Biochemist: The target is UPF0102 protein Rfer_3873 from Albidiferax ferrireducens.

Target sequence: MAIPQIKTQVGTSKQAGDAAEESALRHLQQAGLRLLQRNYRTPGRGGGEIDLIMRAPDGTTVFVEVRQRANASHGGAAASISVTKQRRIIFAARHYLMRLREPPPCRFDVVTLECGVIQWLQAAFEAC

Starting minibinder: MKSKYDILGEPILSIMSNPGPSFEKRKEYAKKLRELLGPDHVEIFLKVREKALEKFKERYGIDLSDWDELDKLSGISLEDQVEVVKESLKEALQ

Co-folded model of the target and the binder:
């Protein structure tokens, strides 16, 4: 049973990033998380972006950063996010949260795809 | 004894700020906003924020909707920042 592939001639770097995000989303959905929003960006100039915003079964809002690496990184620190990147993710999360009537508990997760392997690091950094 | 403006100034400023309040503080502030502003508190908060952003831009030249400008708040005393928010709340409530 062959799944018809749409195209084989599209660019690799953007397609790889989109494919990684789709793989992360499927992995999280199989684990019971529900998608709330994708590619959330803050309004206005100069802000943050969140790859996936999910709802865990316990009601926690989960802000997810998806990272892809072609090779295993030195020291296996694939989930490490720079302080600057953490601040931009938090900035976007605060913009999302300030519009909610009932503030949920929240956490920040990282999903990495390295050498075809998905690694899901829950609560990878603090901000809640 | 305190007015709603005195009570809500710092909470609203905190919600607008980055990194913003902790989850426990967000719950506390949402409760205060709901109690003092009613069921439309989120819509009122967003209106207040819009007015406060305009005032910060007009008075201090700071665009708080821009991540790269948030650190400029350190050049303004907390008391002055809270006052902008309180003024904006008064205007939003007419």
């Amino acid at each position: 049973m062959a799944i018809p592939q749409i195209k084989t001639q599209v660019g690799t770097s953007k397609q790889a990033g989109d494919a990684a995000e789709e793989s992360a989303l499927r992995h999280l959905q199989q684990a019971g998380l529900r998608l709330l929003q994708r590619n959330y960006r803050t309004p206005g100039r100069g802000g943050g972006e969140i790859d996936l915003i999910m709802r865990a079964p316990d009601g926690t809002t989960v802000f997810v950063e998806v990272r892809q690496r072609a090779n295993a990184s030195h020291g296996g620190a694939a989930a490490s996010i720079s302080v600057t990147k953490q601040r931009r993710i938090i900035f976007a999360a605060r913009h999302y949260l300030m519009r909610l009537r009932e503030p949920p508990p929240c956490r920040f997760d990282v999903v990495t795809l390295e050498c075809g392997v998905i690694q899901w690091l829950q609560a990878a950094f603090e901000a809640c | 004894m305190k007015s709603k403006y005195d009570i809500l100034g710092e909470p609203i400023l905190s919600i607008m700020s980055n990194p913003g309040p902790s989850f426990e503080k967000r719950k506390e502030y949402a409760k205060k906003l709901r109690e003092l502003l009613g069921p439309d508190h989120v819509e009122i908060f967003l209106k207040v924020r819009e007015k406060a952003l305009e005032k910060f831009k007009e008075r201090y030249g700071i665009d708080l909707s821009d991540w790269d400008e948030l650190d400029k708040l350190s050049g303004i005393s907390l008391e002055d920042q809270v006052e902008v928010v309180k003024e904006s709340l008064k205007e939003a409530l007419q």

Structural biologist: All structures and outcomes here are computed, not measured in experiments.

Biochemist: Is the P21L candidate predicted to bind more strongly than the starting design, or more weakly?

Structural biologist: Far more weakly. The backbone of binder P21, in a loop, hydrogen-bonds to target R94, and with leucine no reliable binding arrangement emerges. Proline's rigidity may help position the loop in this design.

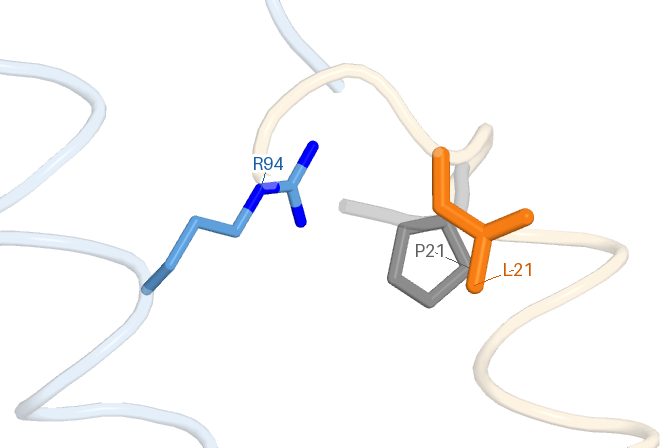
P21L overlaid on the earlier pose near target R94, with the old side chain gray, the new one orange and target residues blue. Each close-up shows one of several predicted models, with close polar atoms joined by dashes; the description keeps to bonds found in a majority of the models.

Biochemist: Could V42D cost the binder some of its grip?

Structural biologist: Yes, the predicted grip loosens sharply. Binder V42, on helix 3, rests against target R99 and R101, but the aspartate variant finds no convincing fit. Despite those arginines, the site seems to need a nonpolar side chain, perhaps because burying a charge is costly.

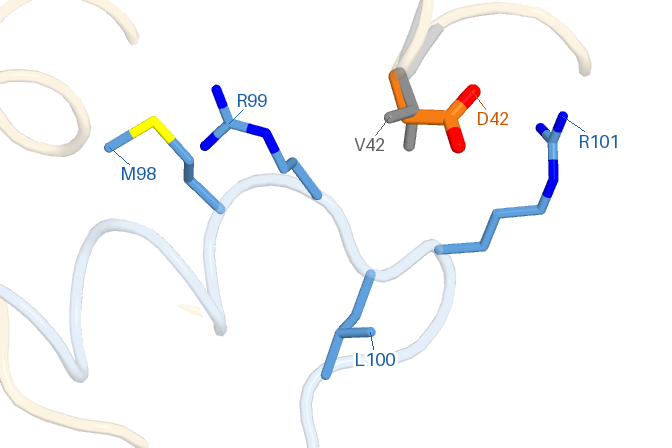
V42D overlaid on the earlier pose, beside target M98, R99, L100 and R101.

Biochemist: How would binding shift with E43T?

Structural biologist: It would likely weaken. Neither side chain at this helix 3 position keeps a steady target contact. The binder repositions and gains contacts with target R87, R94 and C106, which leaves the decline unexplained.

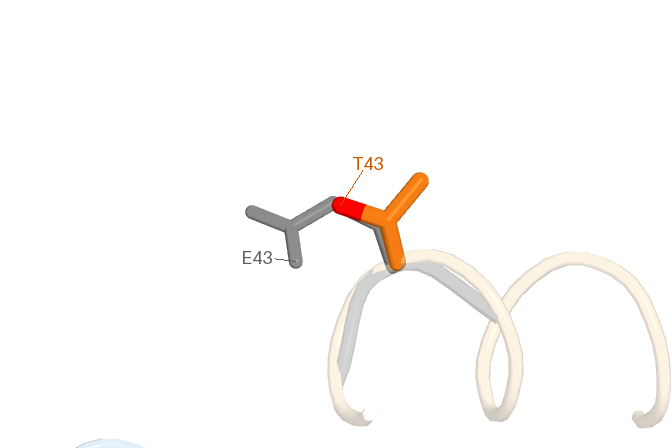
E43T, with the old binder overlaid on the new pose and no target residue near enough to show.

Biochemist: Does N18H make a stronger binder or a weaker one?

Structural biologist: Neither; predicted binding is about equal. Binder loop residue N18 lies against target F91, and histidine also reaches I90, with no evident benefit.

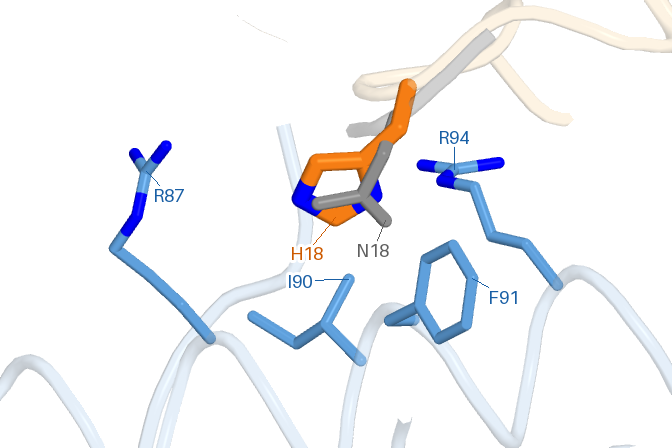
N18H beside target R87, I90, F91 and R94.

Biochemist: Could R49H loosen the binder's hold?

Structural biologist: Yes, severely, in the prediction. Binder R49, on helix 3, leans on target M98 and sits near the like charge of R99. Histidine should ease that repulsion, yet yields no dependable complex, suggesting that arginine's reach or hydrogen bonding matters more.

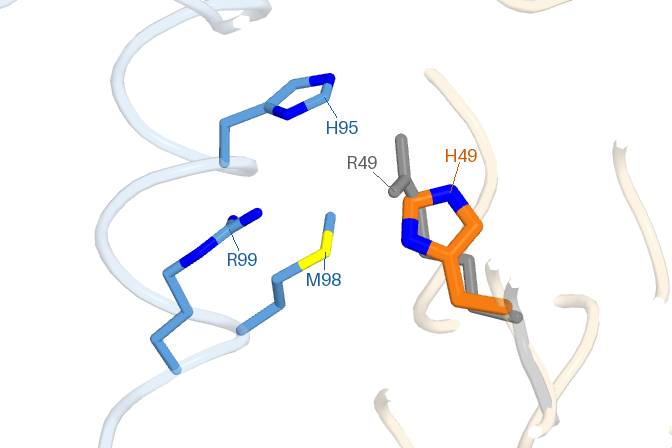
R49H overlaid on the earlier pose, near target H95, M98 and R99.

Biochemist: What would happen to binding with R34K?

Structural biologist: It would probably not shift. On binder helix 2, arginine grazes target R101 and E102, while lysine keeps the charge and grazes L100 and R101. The binder moves, gaining some packing but losing the hydrogen bond from its P19 to target R94.

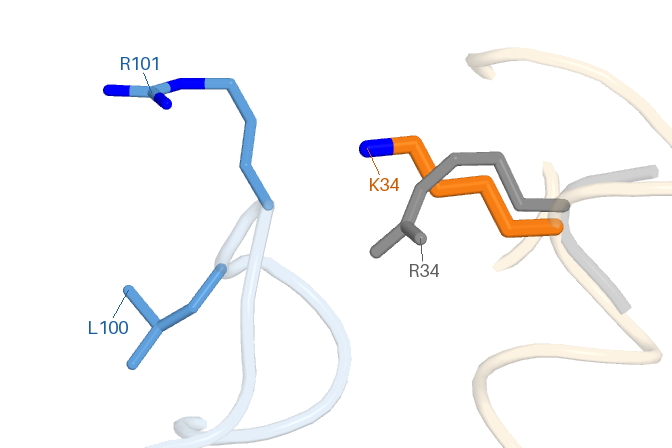
R34K near target L100 and R101, with the old binder overlaid on the new pose.

Biochemist: Which better describes the F23L candidate, stronger or weaker?

Structural biologist: Neither; it is expected to bind similarly. Binder F23, on helix 2, sits against target P104 and P105, whereas leucine only brushes P105 and C128. New contacts from helix 3 to target G46, F91 and H95 may compensate.

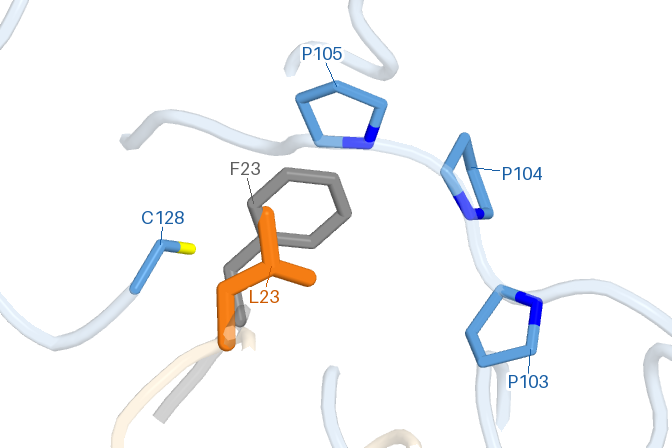
F23L beside target P103, P104, P105 and C128.

Biochemist: Could E54D cost the binder some grip?

Structural biologist: No, the modelled grip tightens. Binder E54, on helix 3, has no steady partner on the target, but aspartate forms a salt bridge with target R45. The charge is unchanged, so the shorter side chain presumably places it better. Packing also appears at target R87, H95 and C128, though binder P19 loses its hydrogen bond. This becomes the best design so far, and E54D carries forward.

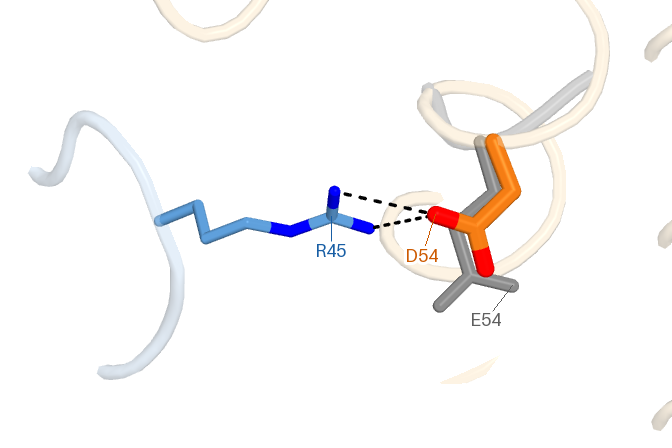
E54D and target R45, with the old binder overlaid on the new pose.

Biochemist: How would binding shift if that design took on R26D?

Structural biologist: Predicted binding holds level. Binder R26, on helix 2, lies against the like-charged target R94 and hydrogen-bonds to the backbone of target A127. Aspartate makes a salt bridge with R94, but losing the A127 bond and binder N18's contact with target R87 may offset it.

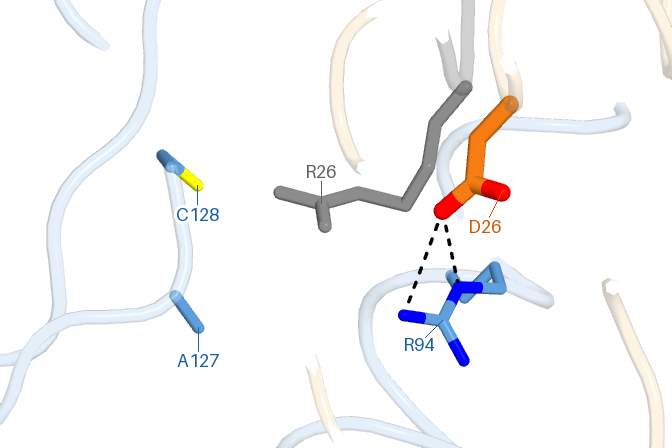
R26D beside target R94, A127 and C128.

Biochemist: Is the L70Y candidate stronger or weaker than the best design so far?

Structural biologist: Neither, by prediction. Binder L70, on helix 4, touches target R87, while tyrosine makes no lasting contact. A new hydrogen bond from binder I15's backbone to target R94 may balance the loss.

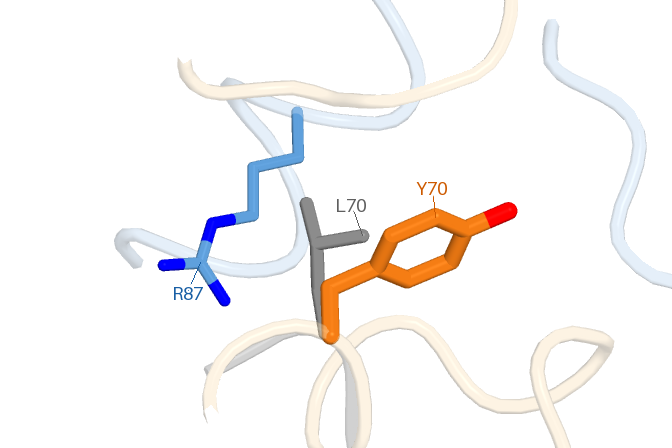
L70Y near target R87.

Biochemist: Could L46Y weaken the hold?

Structural biologist: No, the computed hold stays about as before. Binder L46, on helix 3, nestles against target P43 and H95. Tyrosine keeps both, adds M98 and hydrogen-bonds to H95. However, the binder shifts and trades contacts elsewhere, losing the bond from its H41 to target M98's backbone. Leucine stays.

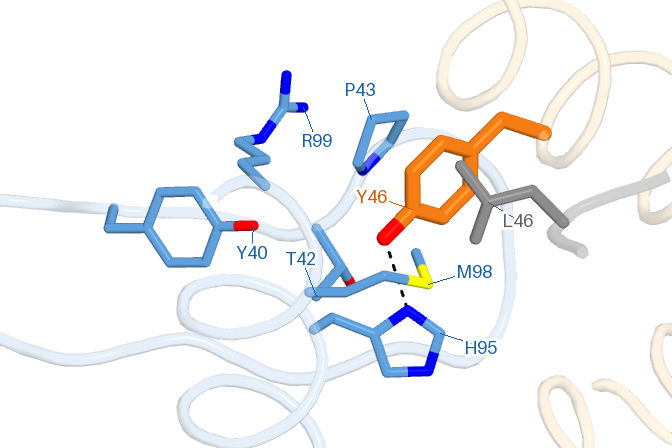
L46Y among target Y40, T42, P43, H95, M98 and R99.

Biochemist: How would binding respond to D71W?

Structural biologist: It is expected to weaken. Binder D71, on helix 4, forms a salt bridge with target R87, and tryptophan offers no steady contact in exchange. That lost charge pair is a plausible cause, though contacts with target T84, F91 and C128 also disappear.

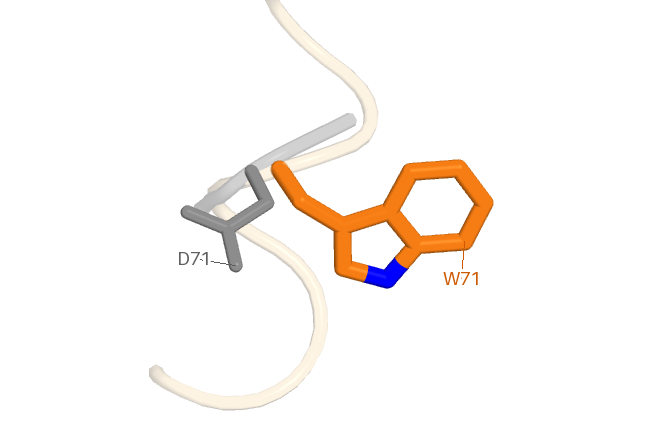
D71W, with the old binder overlaid on the new pose and no target residue close enough to draw.

Biochemist: With E54D in place, does P21L give a stronger binder or a weaker one?

Structural biologist: A stronger one, as modelled. Here binder P21 has no steady target contact to lose. Leucine only skims target R94 and A127, but the backbones of binder I15 and P19 gain hydrogen bonds to R94, alongside some exchanges in packing. The benefit may come from the loop settling differently. The same mutation fares badly without E54D, so context matters. The best design so far is now P21L/E54D.

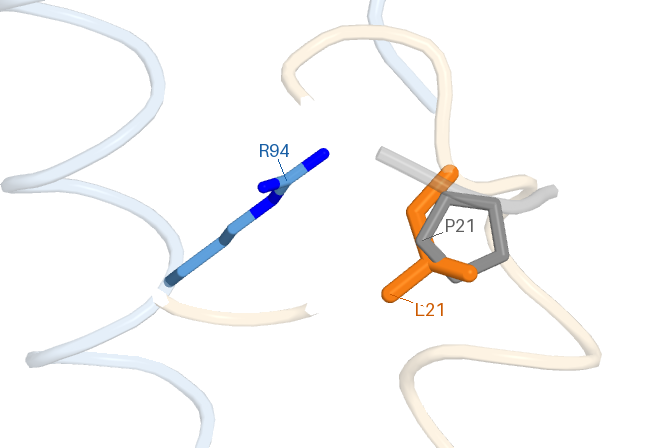
P21L beside target R94.

Biochemist: Could L46Y cost this version some grip?

Structural biologist: Yes, the predicted grip loosens. Tyrosine keeps leucine's contacts with target P43 and H95 and adds T42 and F91, but this time makes no hydrogen bond to H95. Binder V42 loses its packing with target H95, and binder D68 with target T84, so the larger ring may disturb the surrounding fit.

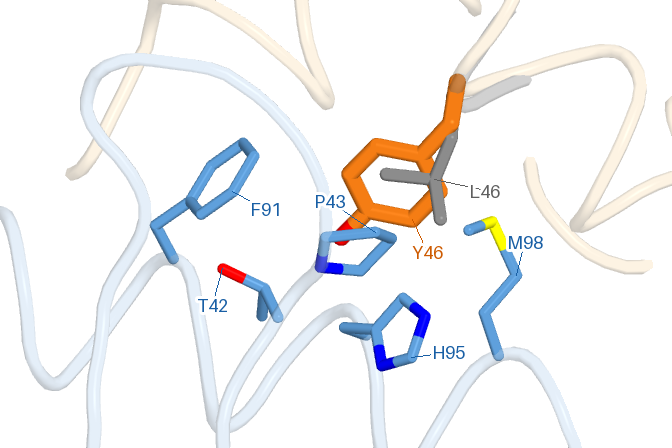
L46Y among target T42, P43, F91, H95 and M98.

Biochemist: What would R49L do to binding?

Structural biologist: It would likely weaken it greatly. Binder R49 now hydrogen-bonds to the backbone of target R45 and lies along target F91. Leucine's side chain cannot donate that bond, and no trustworthy placement emerges. As with histidine, arginine's long stem and polar tip seem hard to replace.

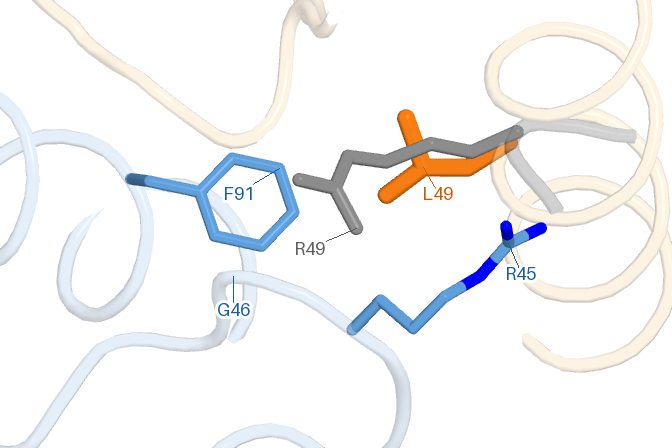
R49L overlaid on the earlier pose, near target R45, G46 and F91.

Biochemist: Which describes the V42W candidate, stronger or weaker?

Structural biologist: Much weaker, in the prediction. Tryptophan retains valine's contacts with target H95, M98 and R99, and even hydrogen-bonds to H95. But binder I15 and N18 lose their hydrogen bonds to target R94, as does binder H41 to target M98. The bulky ring may wedge the surfaces apart.

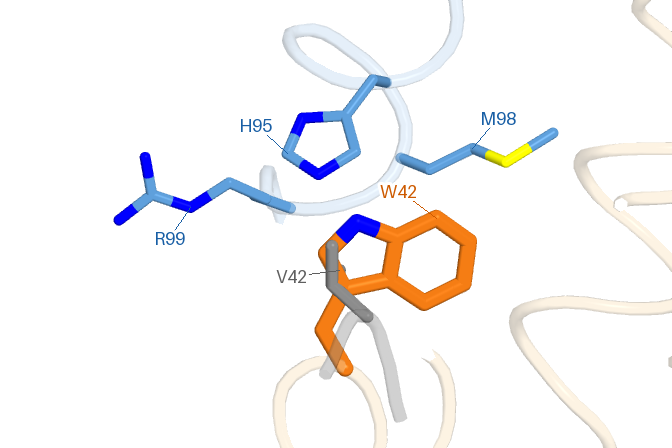
V42W against target H95, M98 and R99.

Biochemist: Could V42I loosen the grip?

Structural biologist: No, the modelled grip is much the same. Isoleucine keeps target M98 and R99 but drops H95. Elsewhere, two hydrogen bonds to target R94 go, while packing appears at target G44, M98 and P103. A modest aliphatic side chain seems tolerable, but valine stays.

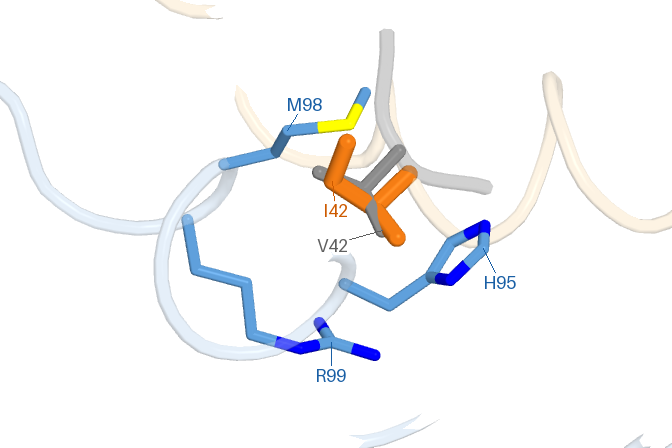
V42I beside target H95, M98 and R99.

Biochemist: How would binding shift with R26F?

Structural biologist: It would probably strengthen. Binder R26 holds a positive charge against target R94. Phenylalanine removes that repulsion, keeps the packing and extends it to target L97 and M98. Since aspartate brings no gain in an earlier design, the nonpolar contact may matter more than charge relief alone. Binder I15 and L21 also gain contacts with target R94, and binder F23 with target P103. R26F carries forward.

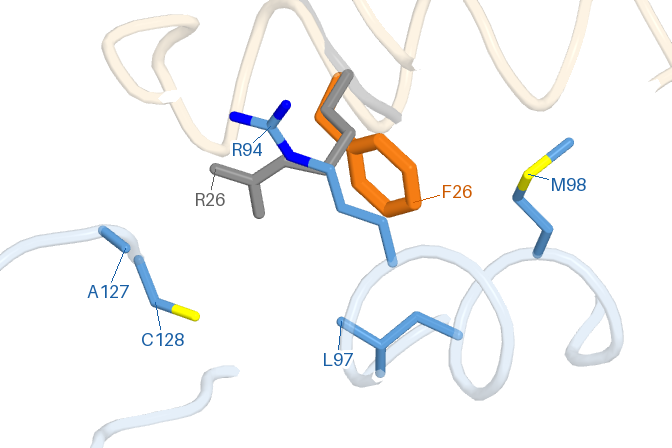
R26F among target R94, L97, M98, A127 and C128.

Biochemist: Is the D68E candidate stronger or weaker than the best design so far?

Structural biologist: Neither; computed binding is about equivalent. Binder D68, on helix 4, touches target T84 and hydrogen-bonds to it. Glutamate keeps only the packing, which suggests that this bond contributes little.

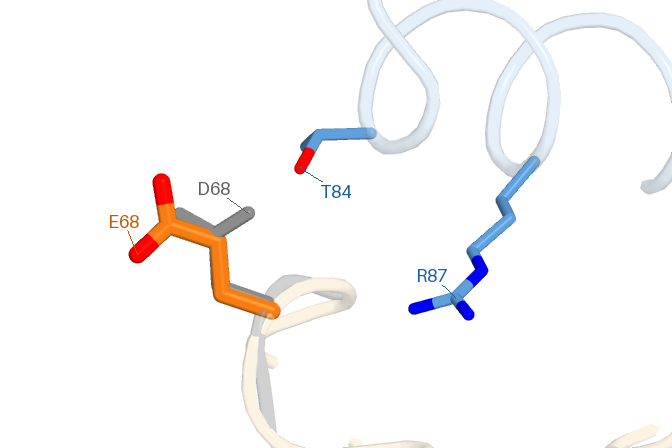
D68E near target T84 and R87.

Biochemist: Which design is best overall?

Structural biologist: P21L/R26F/E54D, which has a confidently modelled interface and is predicted to bind far better than the starting design.

Its sequence: MKSKYDILGEPILSIMSNPGLSFEKFKEYAKKLRELLGPDHVEIFLKVREKALDKFKERYGIDLSDWDELDKLSGISLEDQVEVVKESLKEALQ

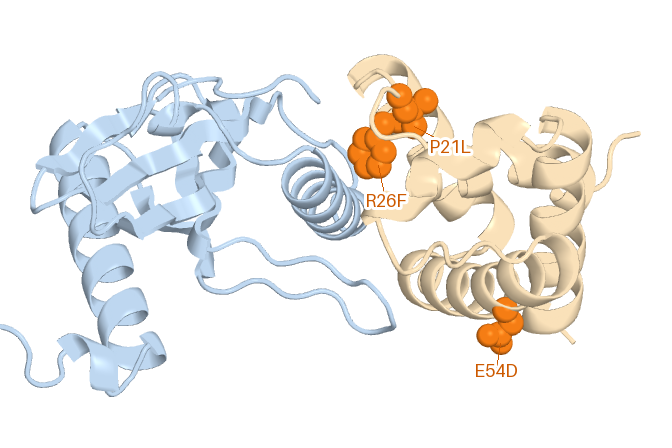
The whole final complex, with the target pale blue, the binder pale orange and the P21L/R26F/E54D side chains as orange spheres.

Biochemist: So what does this target want from a binder?

Structural biologist: The predictions favor nonpolar packing along the target helix bearing F91, H95, L97 and M98. The binder supplies it through an aromatic ring at 26, a compact valine or isoleucine at 42, and F45, L46 and W67. Binder F23 covers the target's prolines at 103 to 105, although leucine is tolerated there in the starting design.

Around that patch, they favor a suitable partner for each of three target arginines: binder D54 for R45, binder D71 for R87, and the backbone of binder I15, N18, P19 and L21 for R94. Leucine at 21 helps only with D54 present. They also favor arginine at binder position 49, reaching the backbone of target R45 and G46.

They argue against aspartate or tryptophan at binder position 42, histidine or leucine at 49, tryptophan at 71, threonine at 43, and tyrosine at 46 once L21 is present. An added contact appears to help only when the rest of the interface can accommodate it.